The target is the Suppressor of forked domain-containing protein from Emiliania huxleyi.

Target sequence: MTFALLVSRVVDLEQQGRDPVQLRQALEALLDRYPLCFGYWKRRAELELAAADEPAAVAVYERAVVPCAYSVEMWTLYCAHAARHWADEPERVRGLFERALQYVGSDYAADGIWD

Starting binder sequence: MRRRRRELLRLLRILQAQLNEALDVLFDPKSSKRERERAERRAERLYQEYERVEEELEREAAR

This is the structural model for those sequences.
Amino acid sequence: MTFALLVSRVVDLEQQGRDPVQLRQALEALLDRYPLCFGYWKRRAELELAAADEPAAVAVYERAVVPCAYSVEMWTLYCAHAARHWADEPERVRGLFERALQYVGSDYAADGIWD
Amino acid sequence: MRRRRRELLRLLRILQAQLNEALDVLFDPKSSKRERERAERRAERLYQEYERVEEELEREAAR
């Protein structure tokens, strides 16, 4: 399946306002082949949040940060989610932040003392 | 501080931003067929380059 065909399928389904099951499947096919598309990982997680399934959305984020480990945008999205939804679990939030910095915190953060 | 690691991370951010720009053209309903074709080719090239740079970054991390 080429990139063009996978993208066209997602665009068509979004424009038609069709069944979210089909949209979920199209996004899964796109992300399985082209896992660096941060915007489509975001859209994929939004489908689970629209279904009020926060654990499923977290599972999407955890899948996404494997191929997108060096994407500041992807880690920012996941960390923002955690800040909104895990406010009563500050060690969980901090643990995620530290994971993100391991990959995208760069040597600047390693030279600075963690306050 | 590994100067090469920082350079590769900056390059990945640039490539991601350029990839997002190409994808924006692909999803814009006002884009012509020719514009979509150009954006598709650009996105494929950028994706391949992103993977190449990411592989180099992993090799640097393994040293």

All structures and all effects of sequence changes described here are computed predictions, not measurements.

## Variant 1

The changes p.Arg13Leu/p.Glu40Gln remove a charge from each of the binder's two helices. The parent, meaning the best design so far, is here the starting binder, which has no reliable placement on the target and so no assignable contacts. The verdict on the pair is reduced predicted binding. The variant cannot be placed reliably either, so contacts offer no explanation, and it is set aside.

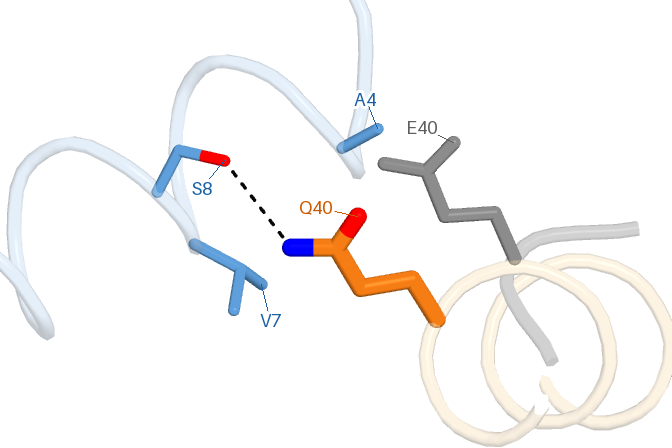
The p.Glu40Gln change, with the old side chain in gray, the new one in orange and target Ala4, Val7 and Ser8 in blue. In every panel, a dashed line is a polar contact in that particular model; some don't hold up in repeat predictions, and the text doesn't count them.

## Variant 2

In p.Leu26Ile/p.Glu44Asp, a leucine in helix 1 becomes its isomer and an acid in helix 2 is shortened. Neither has defined contacts in the parent. The variant shows weaker predicted binding and is dropped. Its position remains uncertain, though both new residues generally suit helices less well, which may contribute.

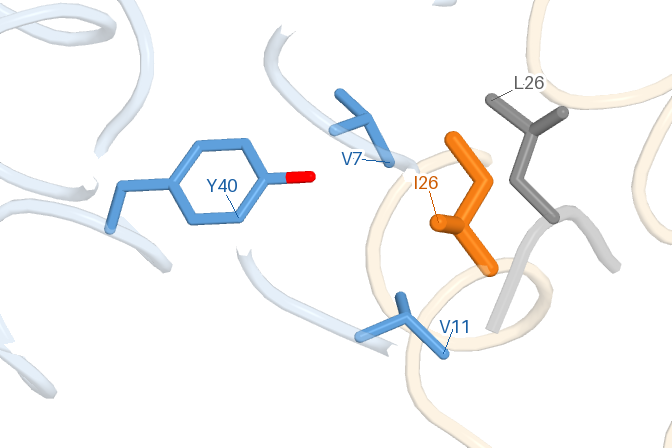
Binder change p.Leu26Ile, with target Val7, Val11 and Tyr40.

## Variant 3

The set p.Arg2Met/p.Phe27Leu/p.Pro29Phe/p.Leu57Phe alters both ends of helix 1, the connecting loop and helix 2, all without established contacts. As modelled, it leaves the stability of the complex about unchanged. No dependable binding geometry emerges, and the parent stays.

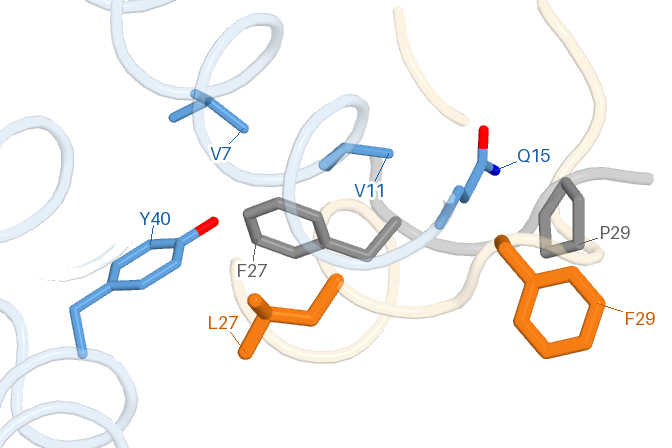
Binder changes p.Phe27Leu/p.Pro29Phe, with target Val7, Val11, Gln15 and Tyr40.

## Variant 4

The pair p.Phe27Leu/p.Glu54Leu puts a leucine in each helix, replacing residues whose partners are unknown. The prediction is essentially no change in affinity. Binder Leu27 now rests against target Tyr40, and binder Leu54 against target Tyr70, but these contacts bring no clear advantage and the variant is not kept.

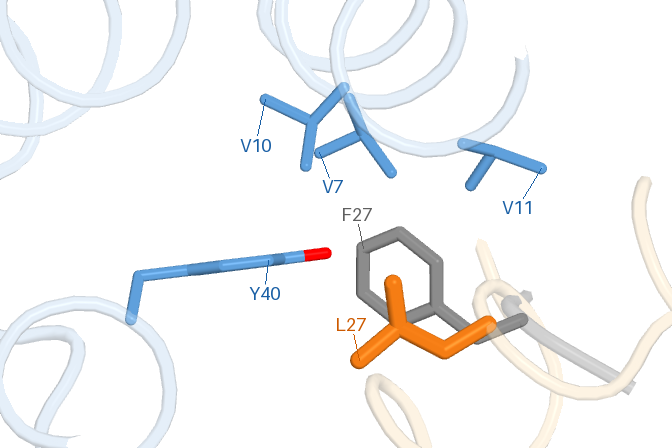
Binder change p.Phe27Leu, with target Val7, Val10, Val11 and Tyr40.

## Variant 5

With p.Met1Lys/p.Leu9Asp, charges replace hydrophobic residues at the binder's amino terminus and in helix 1, neither with an assignable contact. The combination is predicted to be roughly affinity-neutral. The binder's placement is unresolved, and the starting design remains the parent.

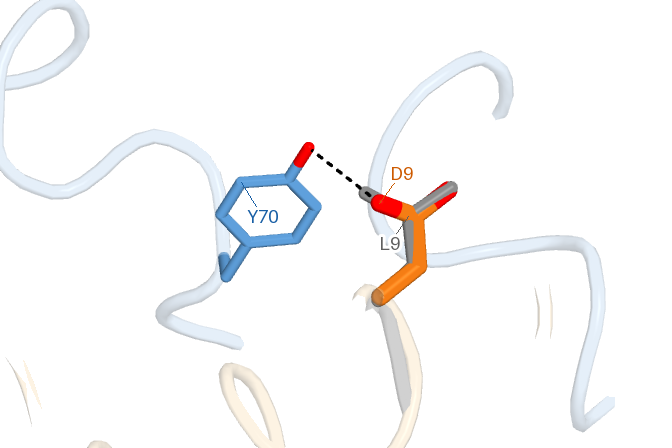
Binder change p.Leu9Asp, with target Tyr70 and the old binder overlaid on the new pose.

## Variant 6

The changes p.Leu9Glu/p.Phe27Leu lie toward opposite ends of helix 1, where the parent's contacts are still undefined. Association with the target is predicted to be favored over that of the parent, and both changes are carried forward.

Binder Glu9 lies against target Tyr70, and binder Leu27 against target Gly39 and Tyr40. Since Leu27 brings no gain in variants 3 and 4, Glu9 or the pairing probably matters. Contacts far apart along the helix may fix its orientation.

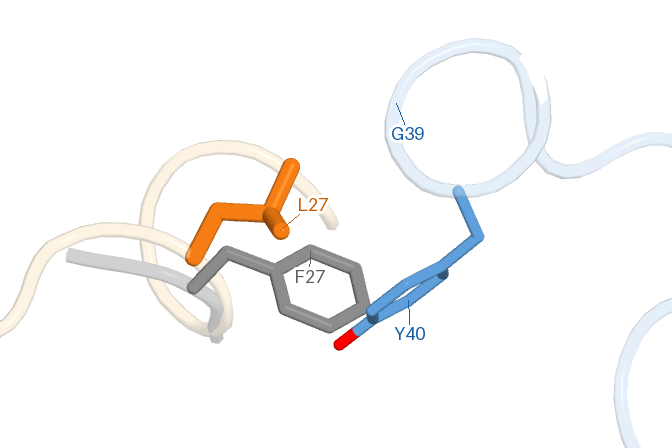
Binder change p.Phe27Leu, with target Gly39 and Tyr40 and the old binder overlaid on the new pose.

## Variant 7

Both changes in p.Arg3Pro/p.Ala17His fall in helix 1. Binder Arg3 has no persistent contact, and Ala17 only grazes target Glu73. The verdict is improved predicted binding, and this variant becomes the parent.

Binder His17 hydrogen bonds to target Glu73, which alanine's methyl group cannot do, while Pro3 makes no lasting contact. The new bond is the likelier cause, although neither change is tested alone.

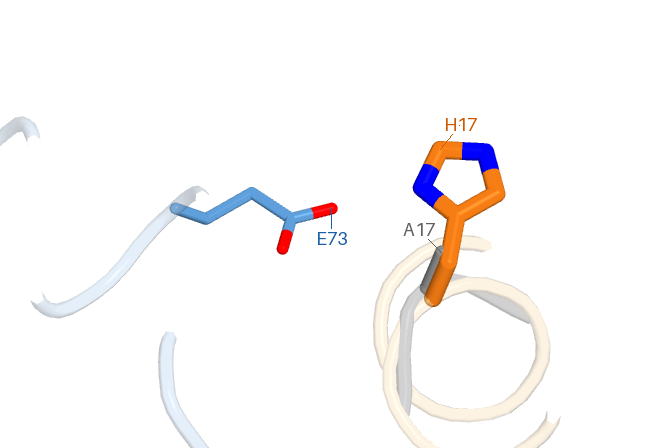
Binder change p.Ala17His, with target Glu73.

## Variant 8

The pair p.Gln16Asn/p.Glu40Lys shortens an amide in helix 1 and reverses a charge in helix 2. Binder Gln16 hydrogen bonds to the backbone of target Leu36 and touches Tyr70 and Ser71, while binder Glu40 meets target Ala4. The variant shows reduced predicted binding and is discarded.

Asn16 bonds to target Ser71 but gives up Leu36 and Tyr70, and Lys40 touches target Val7 and bonds to Ser8. Binder Asn20 gains a bond to the target Phe38 backbone, but binder Arg13 loses its bonds to target Tyr103 and Ser106, and binder Leu23 leaves target Phe3. These distant losses suggest that the helix shifts.

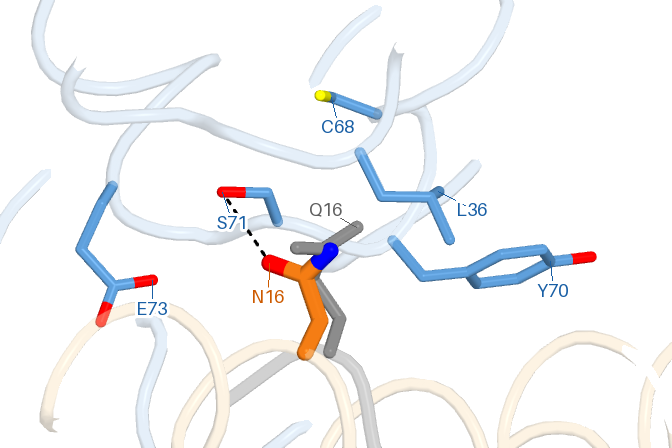
Binder change p.Gln16Asn, with target Leu36, Cys68, Tyr70, Ser71 and Glu73.

## Variant 9

The changes p.Gln16Phe/p.Tyr47Val replace binder residues that each hydrogen bond to the backbone of target Leu36. Tyr47, in helix 2, also lies against target Tyr34 and Leu36. The computed outcome is a less stable complex, so the parent stands.

Phe16 fits among target Leu36, Phe38, Cys68 and Ser71, but Val47 makes no lasting contact, and binder Asn20 loses its bond to target Glu73. The new nonpolar packing apparently cannot repay the lost hydrogen bonds and tyrosine ring.

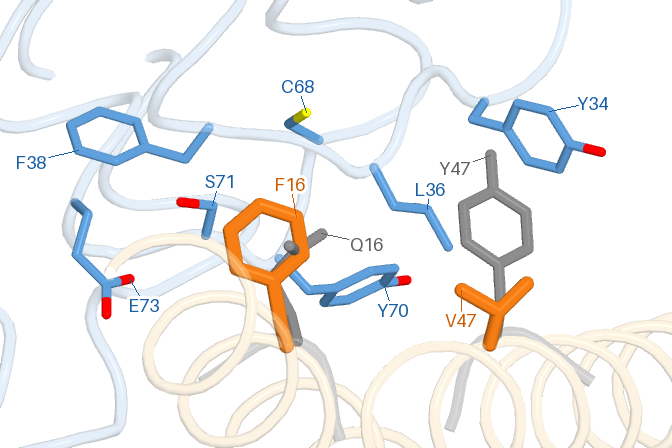
Binder changes p.Gln16Phe/p.Tyr47Val, with target residues including Tyr34, Leu36, Phe38, Cys68 and Ser71.

## Variant 10

The set p.Glu9Asp/p.Leu23Phe/p.Leu26Ile/p.Glu40Asp shortens two acids and reshapes two helix 1 leucines. Binder Glu9 and Glu40 touch target Tyr70 and Ala4, respectively. Both leucines meet target Phe3, and Leu23 also meets Cys37. The prediction is a large loss in affinity, and the set is rejected.

The binder no longer has a reliable placement. Phe23 may crowd the surface, or the shorter acids may fail to reach it, but the effects cannot be separated.

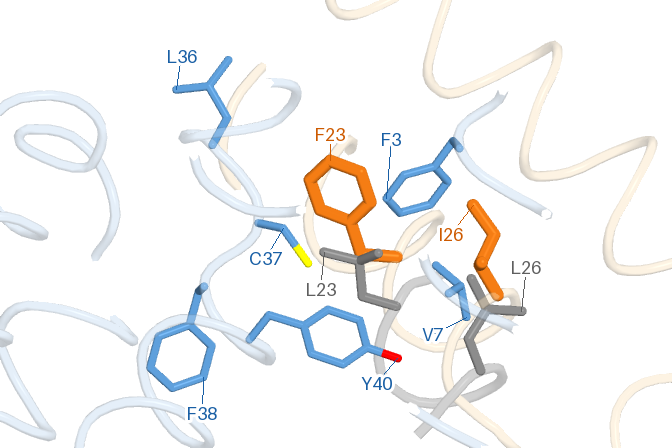
Binder changes p.Leu23Phe/p.Leu26Ile, with target residues including Phe3, Val7, Cys37 and Tyr40.

## Variant 11

The set p.Asn20Gly/p.Leu23Asn/p.Pro29Asp/p.Ala43Ile spans both helices and the loop. In helix 1, Asn20 touches target Phe38 and hydrogen bonds to Glu73, while Leu23 covers target Phe3 and Cys37. Binder Pro29 has no persistent contact, and Ala43, in helix 2, meets target Phe3. The combination is predicted to be strongly affinity-enhancing, and all four changes pass into the parent.

Asn23 hydrogen bonds to the backbone of target Gly39 and Tyr40 while staying against Cys37. Ile43 covers target Phe3 and Cys37, plausibly taking over the nonpolar role of Leu23. Gly20 and Asp29 make no lasting contact, though glycine may allow a closer approach.

Elsewhere, binder Gln16 moves its bond from the backbone of target Leu36 to that of Pro67, binder Leu26 reaches target Val7, and binder Glu44 bonds to target Tyr34. The interface seems to settle as a whole, and no single change can be credited.

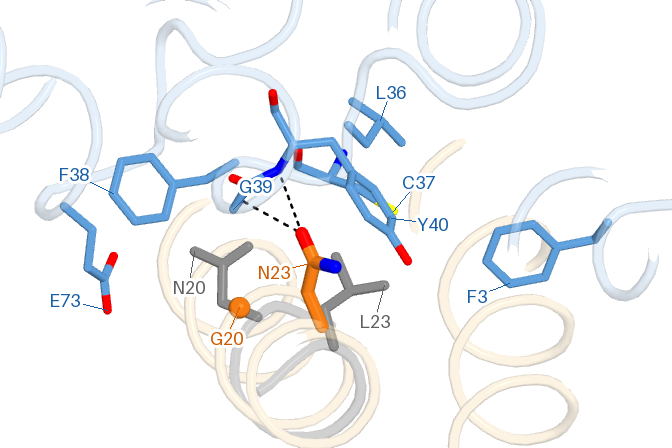
Binder changes p.Asn20Gly/p.Leu23Asn, with target residues including Cys37, Phe38, Gly39, Tyr40 and Glu73.

## Variant 12

In p.Leu12Val/p.His17Leu/p.Leu19Tyr/p.Glu44Asp, the helix 1 residues Leu12 and Leu19 start out against target Tyr70 and Leu36, respectively. Binder His17 bonds to target Glu73, and binder Glu44 to target Tyr34. The variant shows greatly reduced predicted binding and is dropped.

Its geometry is too uncertain to assign contacts. Leucine cannot reproduce the histidine's hydrogen bond, and the altered sizes at the other positions may compound that loss.

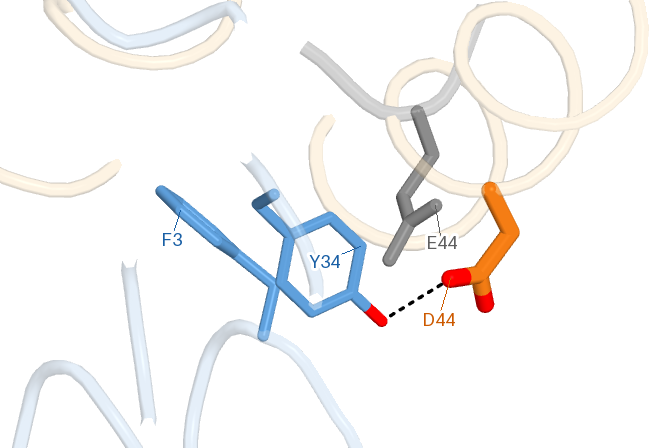
Binder change p.Glu44Asp, with target Phe3 and Tyr34.

## Variant 13

The pair p.Gln16Asn/p.Leu26Val trims two helix 1 side chains. Gln16 bonds to the target Pro67 backbone and touches Tyr70 and Ser71, while Leu26 sits against target Phe3 and Val7. The verdict is sharply reduced predicted binding, and the parent is retained.

Asn16 keeps the packing but loses the bond, and Val26 only brushes target Phe3, Val7 and Tyr40. Binder Asn23 still bonds to target Tyr40 but loses its hold on the Gly39 and Tyr40 backbone. Insufficient reach at either changed position is a likely cause.

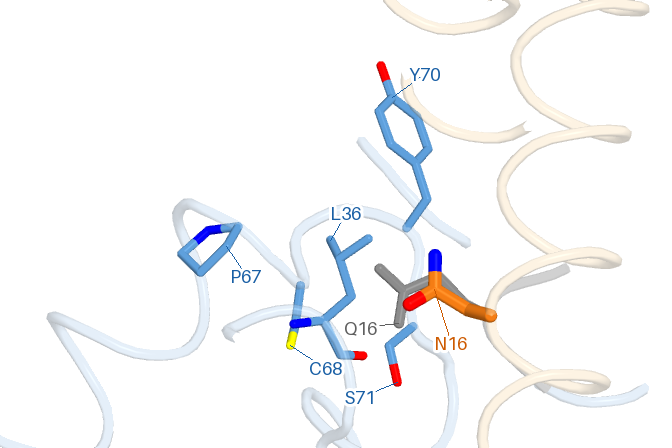
Binder change p.Gln16Asn, with target Leu36, Pro67, Cys68, Tyr70 and Ser71.

## Variant 14

The changes p.Arg13Glu/p.Asn23Asp add acids to helix 1. Binder Arg13 lies across target Tyr70 and Val104, hydrogen bonds to Ser106 and the Tyr103 backbone, and forms a salt bridge with Asp107. Binder Asn23 bonds to the target backbone at Gly39 and Tyr40. The variant shows far weaker predicted binding and is not kept.

Glu13 still touches target Tyr70 and Val104, but loses the polar links and brings negative charge near Asp107, probably causing repulsion. Asp23 shifts to bonding with the backbone of target Phe38 and Gly39, and binder Gln16 loses its bond to target Pro67.

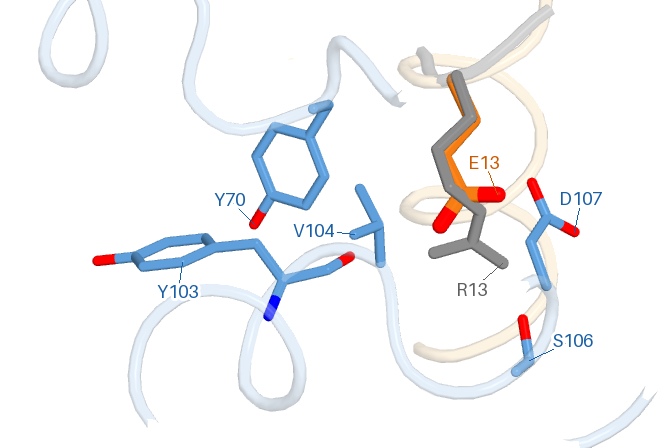
Binder change p.Arg13Glu, with target Tyr70, Tyr103, Val104, Ser106 and Asp107.

## Variant 15

The pair p.Arg13Ala/p.Glu44Asp truncates the arginine that pairs with target Asp107 and shortens the acid that bonds to target Tyr34. As modelled, it greatly destabilizes the complex, and the parent stays.

Ala13 scarcely reaches target Tyr70, and Asp44 only grazes target Tyr34. Binder Asn23 loses its backbone bonds, while binder Gln16 and Leu27 gain contacts with target Cys68 and Arg43, respectively. The loss occurs without an acid at position 13, suggesting that the arginine's own interactions matter, although Asp44 may share the blame.

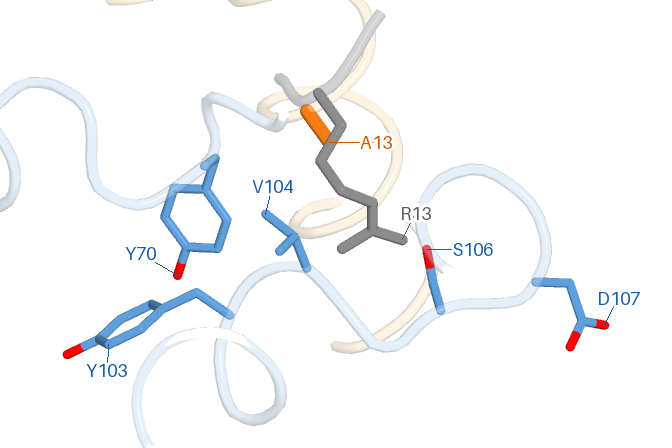
Binder change p.Arg13Ala, with target Tyr70, Tyr103, Val104, Ser106 and Asp107.

## Variant 16

The changes p.Gln16Ile/p.Tyr50Lys replace the amide bonded to target Pro67 and a helix 2 ring resting on target Leu36. The prediction is a large loss in affinity, so neither is adopted.

No dependable placement remains. Isoleucine's side chain cannot hydrogen bond, and lysine is probably a poorer cover for a leucine, so either could be responsible.

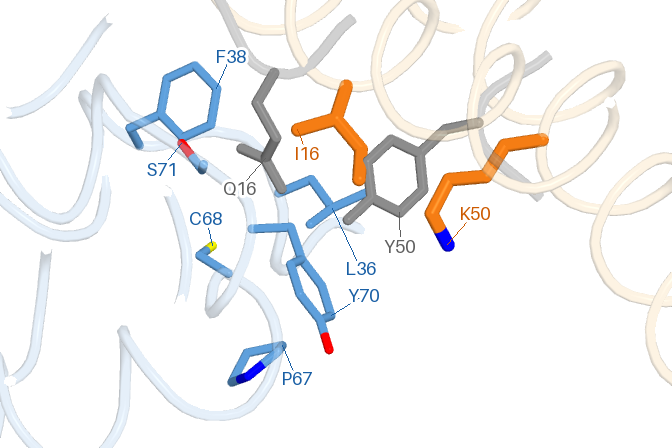
Binder changes p.Gln16Ile/p.Tyr50Lys, with target residues including Leu36, Pro67, Tyr70 and Ser71.

## Variant 17

In p.Gln16Asn/p.Glu44Asp, the side chains bonded to target Pro67 and Tyr34 each lose a methylene group but keep their functional group. The pair is predicted to be strongly affinity-reducing and is set aside.

Asn16 stays against target Tyr70 and Ser71 without bonding to Pro67, and Asp44 has no persistent contact. Binder Asn23 again loses its backbone bonds, despite forming another bond to target Tyr40. Because the chemistry is conserved, side-chain length is the likely explanation.

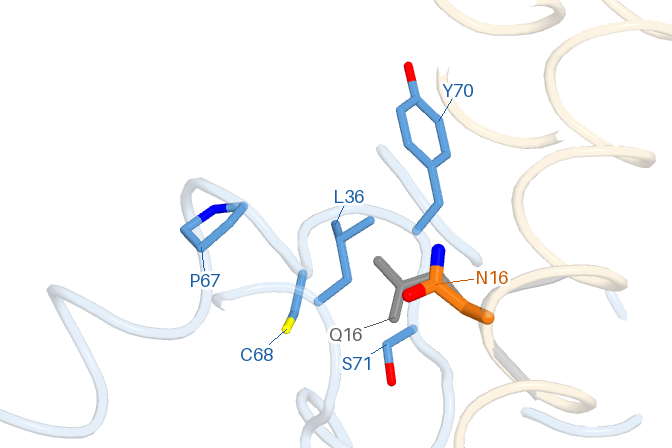
Binder change p.Gln16Asn, with target Leu36, Pro67, Cys68, Tyr70 and Ser71.

## Variant 18

The pair p.Glu9Lys/p.Gln16Glu alters the charge of two helix 1 residues that touch target Tyr70, of which Gln16 also bonds to the target Pro67 backbone. Association is predicted to be heavily disfavored relative to the parent, which is retained.

The variant cannot be placed reliably. Charged glutamate matches glutamine in length but cannot donate a hydrogen bond to a backbone carbonyl, which may explain part of the loss. The effect of Lys9 is not isolated.

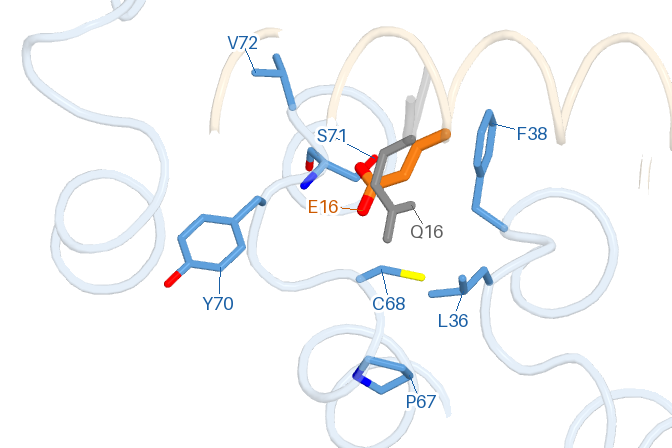
Binder change p.Gln16Glu, with target residues including Pro67, Cys68, Tyr70 and Ser71.

## What the target favors

The best design is variant 11, which is predicted to bind far better than the start and has a confidently modelled interface. It carries p.Arg3Pro/p.Leu9Glu/p.Ala17His/p.Asn20Gly/p.Leu23Asn/p.Phe27Leu/p.Pro29Asp/p.Ala43Ile.

Final binder sequence: MRPRRRELERLLRILQHQLGEANDVLLDDKSSKRERERAERRIERLYQEYERVEEELEREAAR

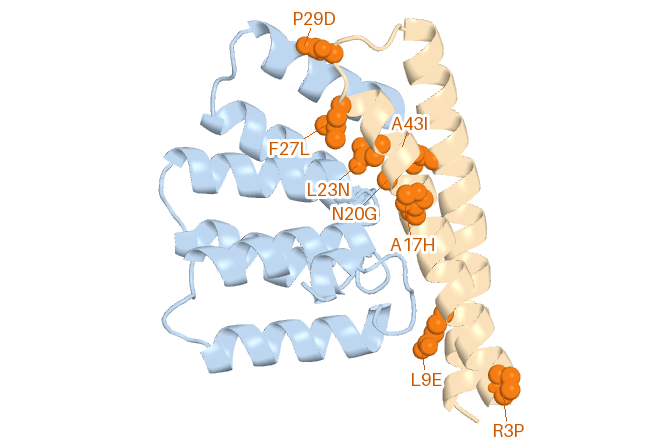
The final complex, with the target in pale blue, the binder in pale orange and side chains that differ from the start as orange spheres.

The predictions favor a first helix with well-placed hydrogen bond donors. Binder Arg13 engages target Tyr103, Ser106 and Asp107, and binder His17 pairs with target Glu73. The amides of binder Gln16 and Asn23 address the target backbone, the former at Pro67 and the latter at Gly39 and Tyr40. From helix 2, Glu44 bonds to target Tyr34, and Tyr47 to the backbone of target Tyr34 and Leu36.

Around these bonds, the favored packing is mostly nonpolar. Binder Leu26 and Ile43, joined by Glu40, cover the patch around target Phe3, and binder Leu27 meets target Gly39 and Tyr40. Binder Leu19, Tyr47 and Tyr50 surround target Leu36, while binder Glu9 and Leu12 lie against target Tyr70.

The predictions disfavor variants that remove binder Arg13, replace Gln16 with a shorter, nonpolar or acidic residue, shorten Glu44, put a beta-branched residue at position 26, or give up Tyr47 or Tyr50. Since every variant combines changes, each of these preferences is an inference, but together they favor preserving a side chain's reach as well as its chemistry.